Scientist: The target is a cupin from Sphingobacterium: MKTKTKNTPLSLYTALVFDKNKPLVALILETPMTKELRICLFEGVIIKDHKSPFPIVIHVQEGTMELGVEGDSFAMVKGDLICLEGGVMHNLKALENTIVRLSILKEDKLERVEQVINGN

The starting minibinder is: MSKKSFRKMLANFLRVKKELDPEVFEEAQKAIKAKGSFKEYLKALAEYAKKNGNSKLRKVAEMYLKKL

Backbone model:
Amino acid sequence: MKTKTKNTPLSLYTALVFDKNKPLVALILETPMTKELRICLFEGVIIKDHKSPFPIVIHVQEGTMELGVEGDSFAMVKGDLICLEGGVMHNLKALENTIVRLSILKEDKLERVEQVINGN
Amino acid sequence: MSKKSFRKMLANFLRVKKELDPEVFEEAQKAIKAKGSFKEYLKALAEYAKKNGNSKLRKVAEMYLKKL
Repeated sequence: MKTKTKNTPLSLYTALVFDKNKPLVALILETPMTKELRICLFEGVIIKDHKSPFPIVIHVQEGTMELGVEGDSFAMVKGDLICLEGGVMHNLKALENTIVRLSILKEDKLERVEQVINGN
Repeated sequence: MSKKSFRKMLANFLRVKKELDPEVFEEAQKAIKAKGSFKEYLKALAEYAKKNGNSKLRKVAEMYLKKL
């Protein structure tokens, strides 16, 4: 067998790193349908208003954050998830150190997510 | 804030509060019914959470206070 990554468990907690000044994104795994990203947000870090061209799922693996969606504000805690349609404006603010799992479609790009978090 | 936006915020707050402190969930509903302002309730909740070392609950209460 040439590769051990397929059909093998992975962890969102591997090599966890937080940066107090910016979000940190890592690609954790890919499926035929999605890319599964981890975003580590130090307390107080903000991802400013933006949109995805495709639907996304935001899942809070650890921590507590504020999610802004088209002017509405929601607290999200561990275990919370939301699906946002493509084109829906949103922003994030970590209220404590927070680990987000972000699921994006395979047609979406990790580079887009990196550009959003680096444009802070 | 529209009535719809307020209802969504309130529903989410009550759900999150139940997750963070199940024992105080019914108290939140009673306080709102008793003609207490939601804002005054959130102030009291933040102080309660601070006294009890419930940092997550305090931060959530403070977040909603900033939106009102």

All structures and binding outcomes here are computed predictions, not measurements.

The first design swaps N12S and Y64F into the binder. Both original residues hydrogen-bond to the target's A75 backbone, while N12 rests against F74 and Y64 against A75. What happens?

Colleague: It ranks worse than the start, which remains the running best. Its placement is uncertain; serine may be too short to reach that backbone.

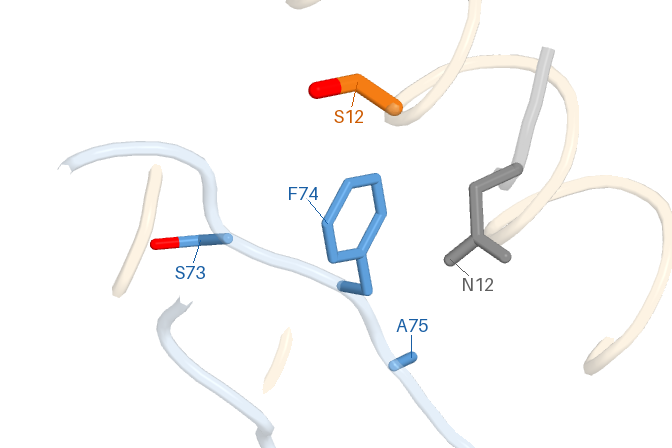
N12S overlaid on the earlier pose near target S73, F74 and A75, with the old side chain gray, the new orange and target residues blue. These views use one predicted model apiece and draw its polar contacts as dashes; the discussion ignores those that don't recur across predictions.

Scientist: What about M63H with K66E? Binder M63 contacts target E66, F74, A75 and L95, and binder K66 sits near the target's like-charged K93.

Colleague: The calculation disfavors it and gives no reliable arrangement. Losing methionine's greasy contacts may outweigh any relief of charge repulsion.

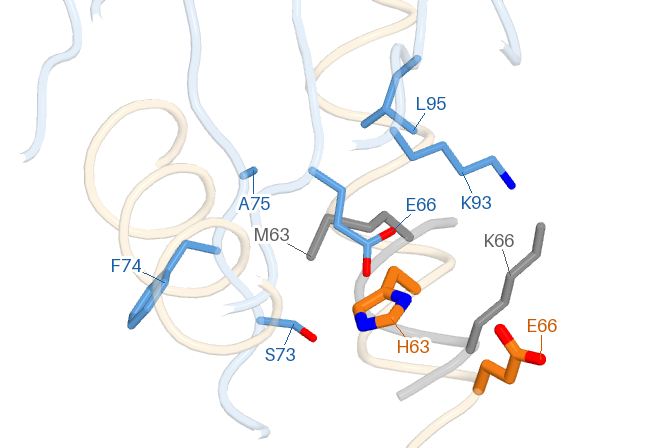
M63H and K66E overlaid near target E66, F74, A75, K93 and L95.

Scientist: And N12D with L20R? N12 bonds to target A75, and L20 leans on target V77.

Colleague: That ranks worse, with the contacts unresolved. Both swaps put charge beside nonpolar target side chains, which could be costly.

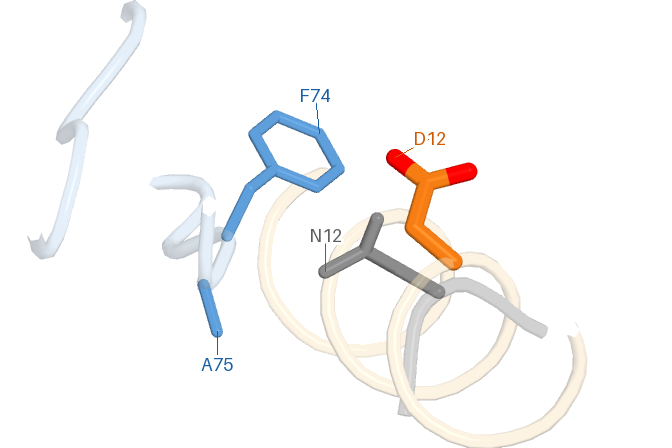
N12D overlaid beside target F74 and A75.

Scientist: Suppose N12Q and Y64F replace the two residues bonding to the target's A75 backbone?

Colleague: They are predicted to impair binding. No clear pose emerges, but glutamine's extra carbon may push its amide out of position.

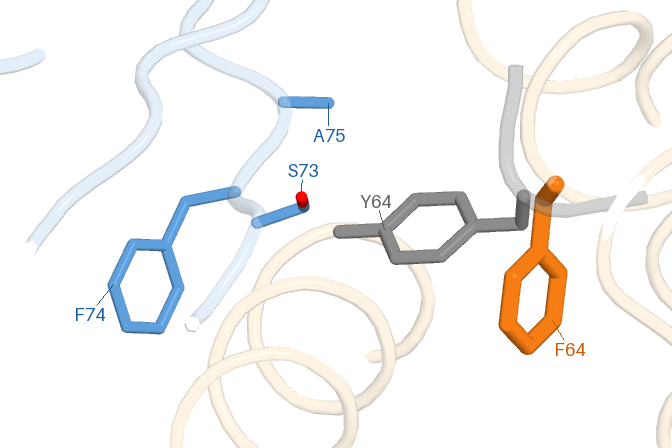
Y64F overlaid beside target S73, F74 and A75.

Scientist: How does N12Q fare with M63F? Both old residues touch target F74 and A75.

Colleague: It ranks far worse, and the binder cannot be placed reliably. A rigid ring may not fit where flexible methionine does, though either swap could contribute.

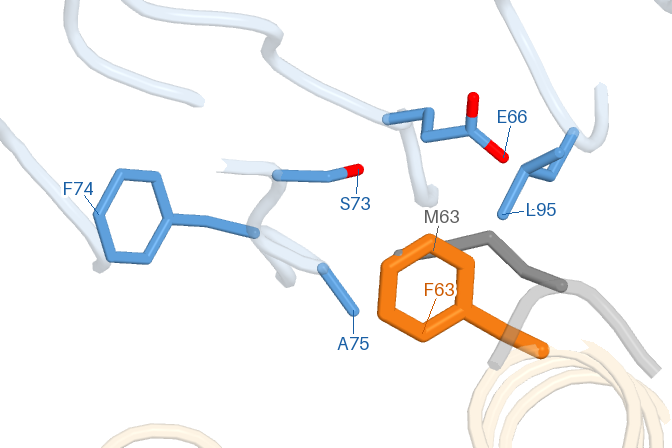
M63F among target E66, S73, F74, A75 and L95.

Scientist: Next come E19Q and M63A. E19 only grazes target V77, while M63 covers the patch around target A75 and L95.

Colleague: This design is strongly disfavored, and its geometry is uncertain. Alanine probably leaves that patch uncovered.

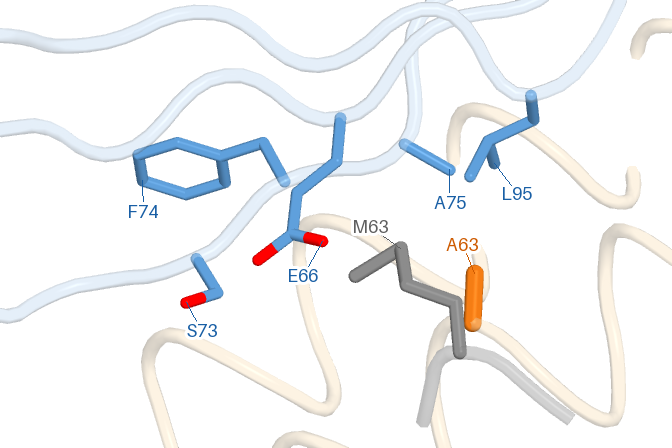
M63A overlaid near target E66, F74, A75 and L95.

Scientist: What does K56S do alone? The lysine lies against target E96 and forms a salt bridge with it.

Colleague: It ranks about the same, so the start stays the running best. Serine hydrogen-bonds to E96, which may compensate for the lost bridge.

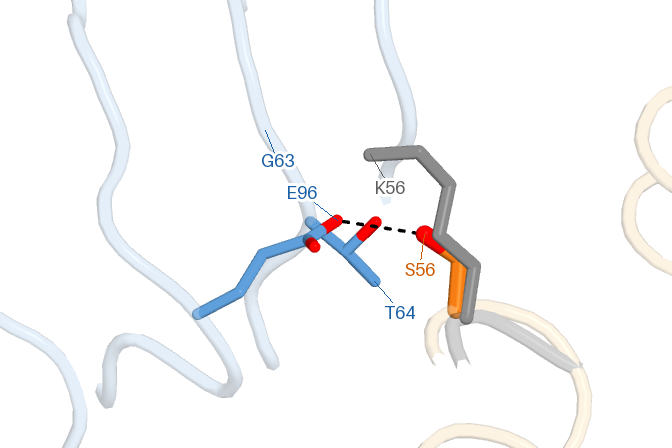
K56S near target G63, T64 and E96.

Scientist: And R15Y with V16P, in the binder's first helix? R15 forms a salt bridge with target D80, and V16 touches target A75.

Colleague: The pair is predicted to impair binding severely. The new contacts are unclear, but tyrosine removes the charge and proline likely distorts the helix.

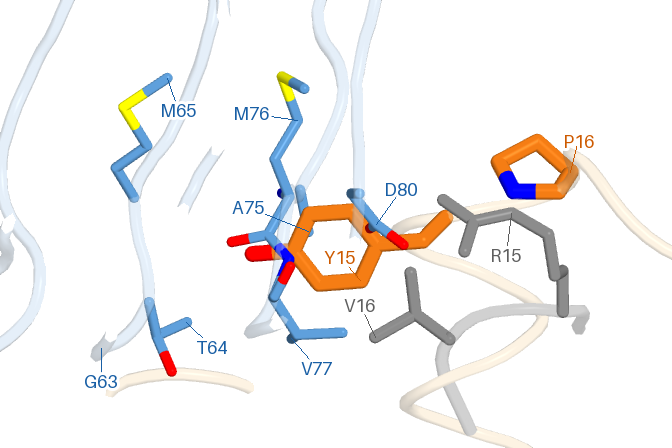
R15Y and V16P overlaid near target A75, M76, V77 and D80.

Scientist: What about Y64F by itself? This fourth-helix tyrosine touches target A75 and bonds to its backbone.

Colleague: It ranks better and becomes the running best. Phenylalanine keeps the A75 contact without the hydrogen bond, so perhaps the hydroxyl does not repay the cost of leaving water. This also points to N12S and N12Q as the liabilities in the earlier pairings with Y64F.

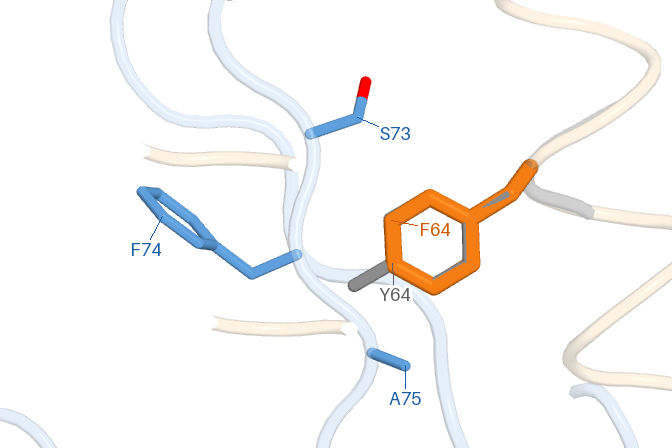
Y64F beside target S73, F74 and A75.

Scientist: Keeping F64, the next design adds S37D and M63F. Binder S37 is in a loop with no lasting target contact; M63 touches target E66, S73, F74, A75 and L95.

Colleague: It ranks far worse, without a dependable pose. Both designs containing M63F fall sharply, suggesting the ring fits poorly, although neither isolates it.

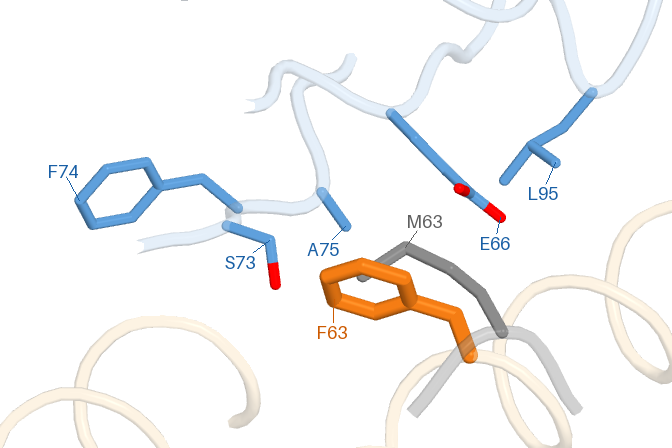
M63F beside target E66, S73, F74, A75 and L95.

Scientist: How about K17M and E19Q? In the running best, neither first-helix residue holds a steady contact with the target.

Colleague: The calculation strongly favors them, and both join Y64F in the running best. Q19 hydrogen-bonds to the target's K78 backbone, M17 stays off the interface, and binder K56 loses its packing against target E96. An amide can donate a hydrogen bond where charged glutamate cannot, which may explain the gain, but M17 could also matter.

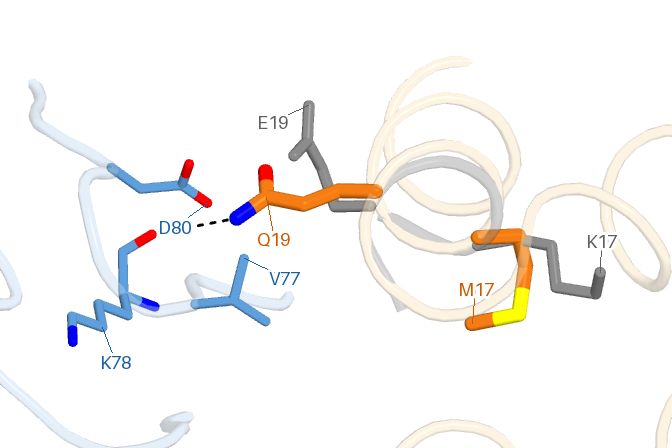
E19Q and K17M with target V77, K78 and D80.

Scientist: Then R15V and Q19I? R15 pairs with target D80, and Q19 has that bond to target K78.

Colleague: That ranks far worse, leaving the placement in doubt. Neither nonpolar side chain can make those polar interactions, a likely reason for the drop.

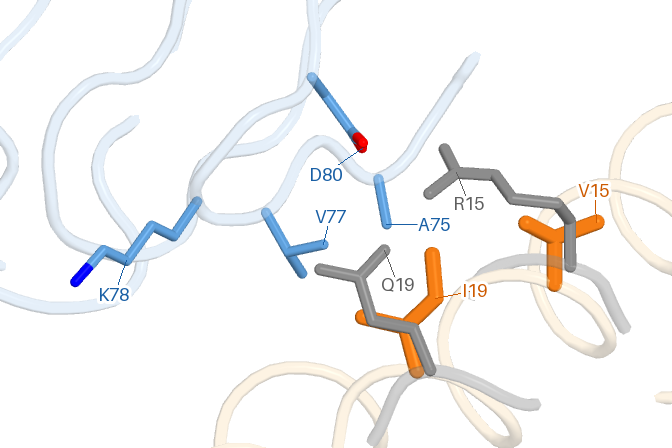
R15V and Q19I overlaid near target A75, V77, K78 and D80.

Scientist: What of N12V and M63V? N12 meets target F74 and A75, and M63 spans those along with target E66, S73 and L95.

Colleague: A large loss of binding is predicted, with no trustworthy geometry. Valine lacks asparagine's amide and methionine's reach, and suits helices poorly, so both sites may suffer.

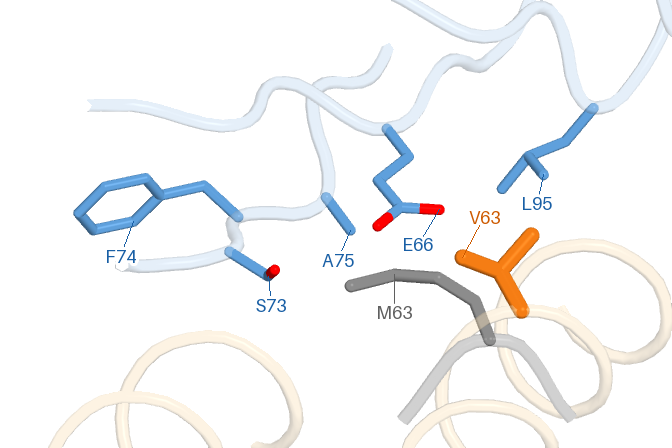
M63V overlaid near target E66, F74, A75 and L95.

Scientist: And N12Q alone? The asparagine still rests on target F74 and bonds to the A75 backbone.

Colleague: It ranks far worse than the running best. The contacts cannot be assigned, but since glutamine keeps the amide, side-chain length appears critical here.

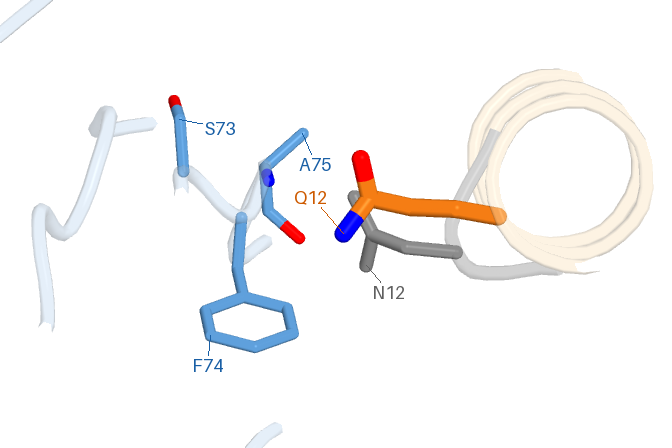
N12Q beside target S73, F74 and A75.

Scientist: What happens with K4S in the binder's first helix and A31I in its second? Neither old residue consistently touches the target.

Colleague: They are predicted to improve binding, and both enter the running best. Neither new residue makes a steady target contact, though binder K56 settles back against target E96. The contacts do not explain how these swaps help.

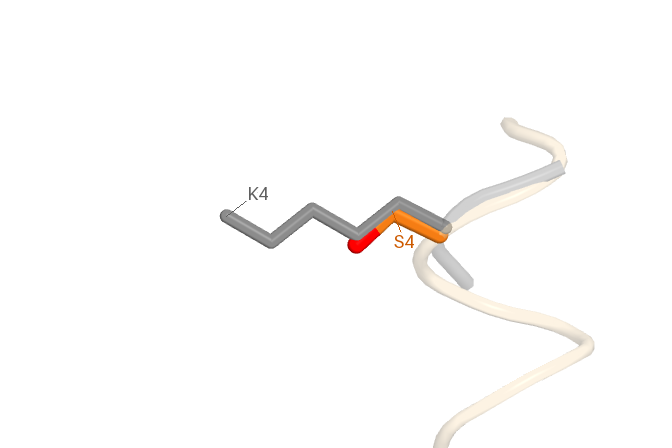
K4S, with no target residue close enough to draw.

Scientist: And L20W with M63H? L20 touches target V77, and M63 now contacts target E66, A75 and L95.

Colleague: That design is strongly disfavored. W20 touches target T64 and V77, while H63 hydrogen-bonds to E66 and lies against E66 and L95, but loses A75. Elsewhere, binder V16 loses its contact with A75, Q19 its bond to K78, and K56 its packing on E96. The rings may shift the binder, gaining local contacts at the expense of the wider fit.

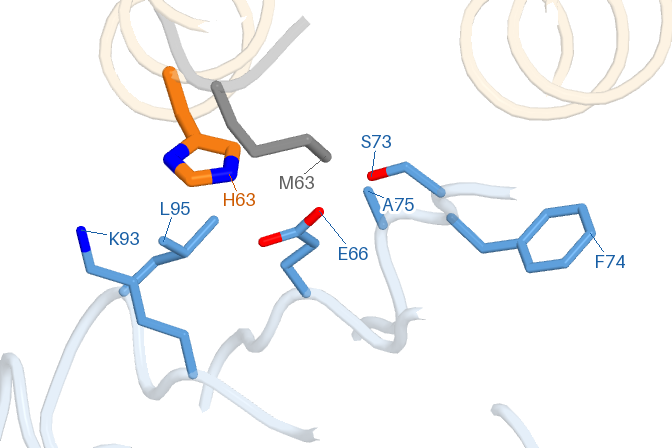
M63H near target E66, A75, K93 and L95.

Scientist: Which design is best overall?

Colleague: The one carrying K4S, K17M, E19Q, A31I and Y64F, which ranks far better than the start and has a confidently predicted interface: MSKSSFRKMLANFLRVMKQLDPEVFEEAQKIIKAKGSFKEYLKALAEYAKKNGNSKLRKVAEMFLKKL

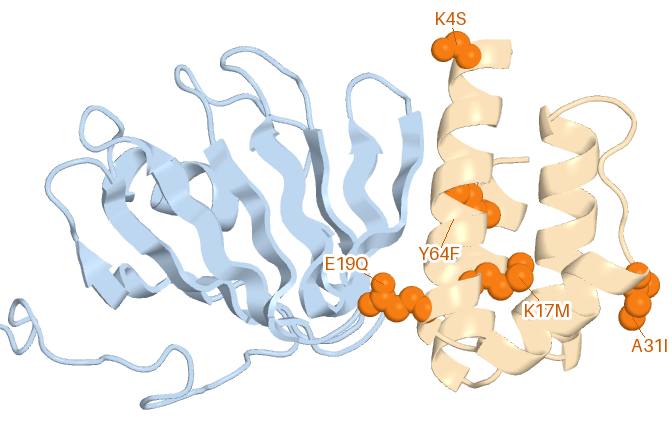
The final complex, with the target pale blue, the binder pale orange and side chains that differ from the start as orange spheres.

Scientist: So what does this target want from a binder?

Colleague: The predictions favor two helices covering the target's strand residues around F74, A75 and V77. On the binder, they favor asparagine at 12 to meet the A75 backbone, flexible methionine at 63 against E66, A75 and L95, and phenylalanine over tyrosine at 64, which finally rests on F74. Binder V16, L20 and V60 add nonpolar contacts.

Around that core, the favored design has glutamine at 19 for the target's K78 backbone and arginine at 15 for D80. Binder lysines 8, 56, 59 and 67 pair with target D72, E96, E43 and E66 respectively, though serine serves about as well at 56.

The predictions argue against replacing N12, putting rings or short side chains at 63, removing the polar partners at 15 and 19, or placing proline in the first helix. Of these warnings, only the one for position 12 is backed by a lone swap; the others are inferred from pairs.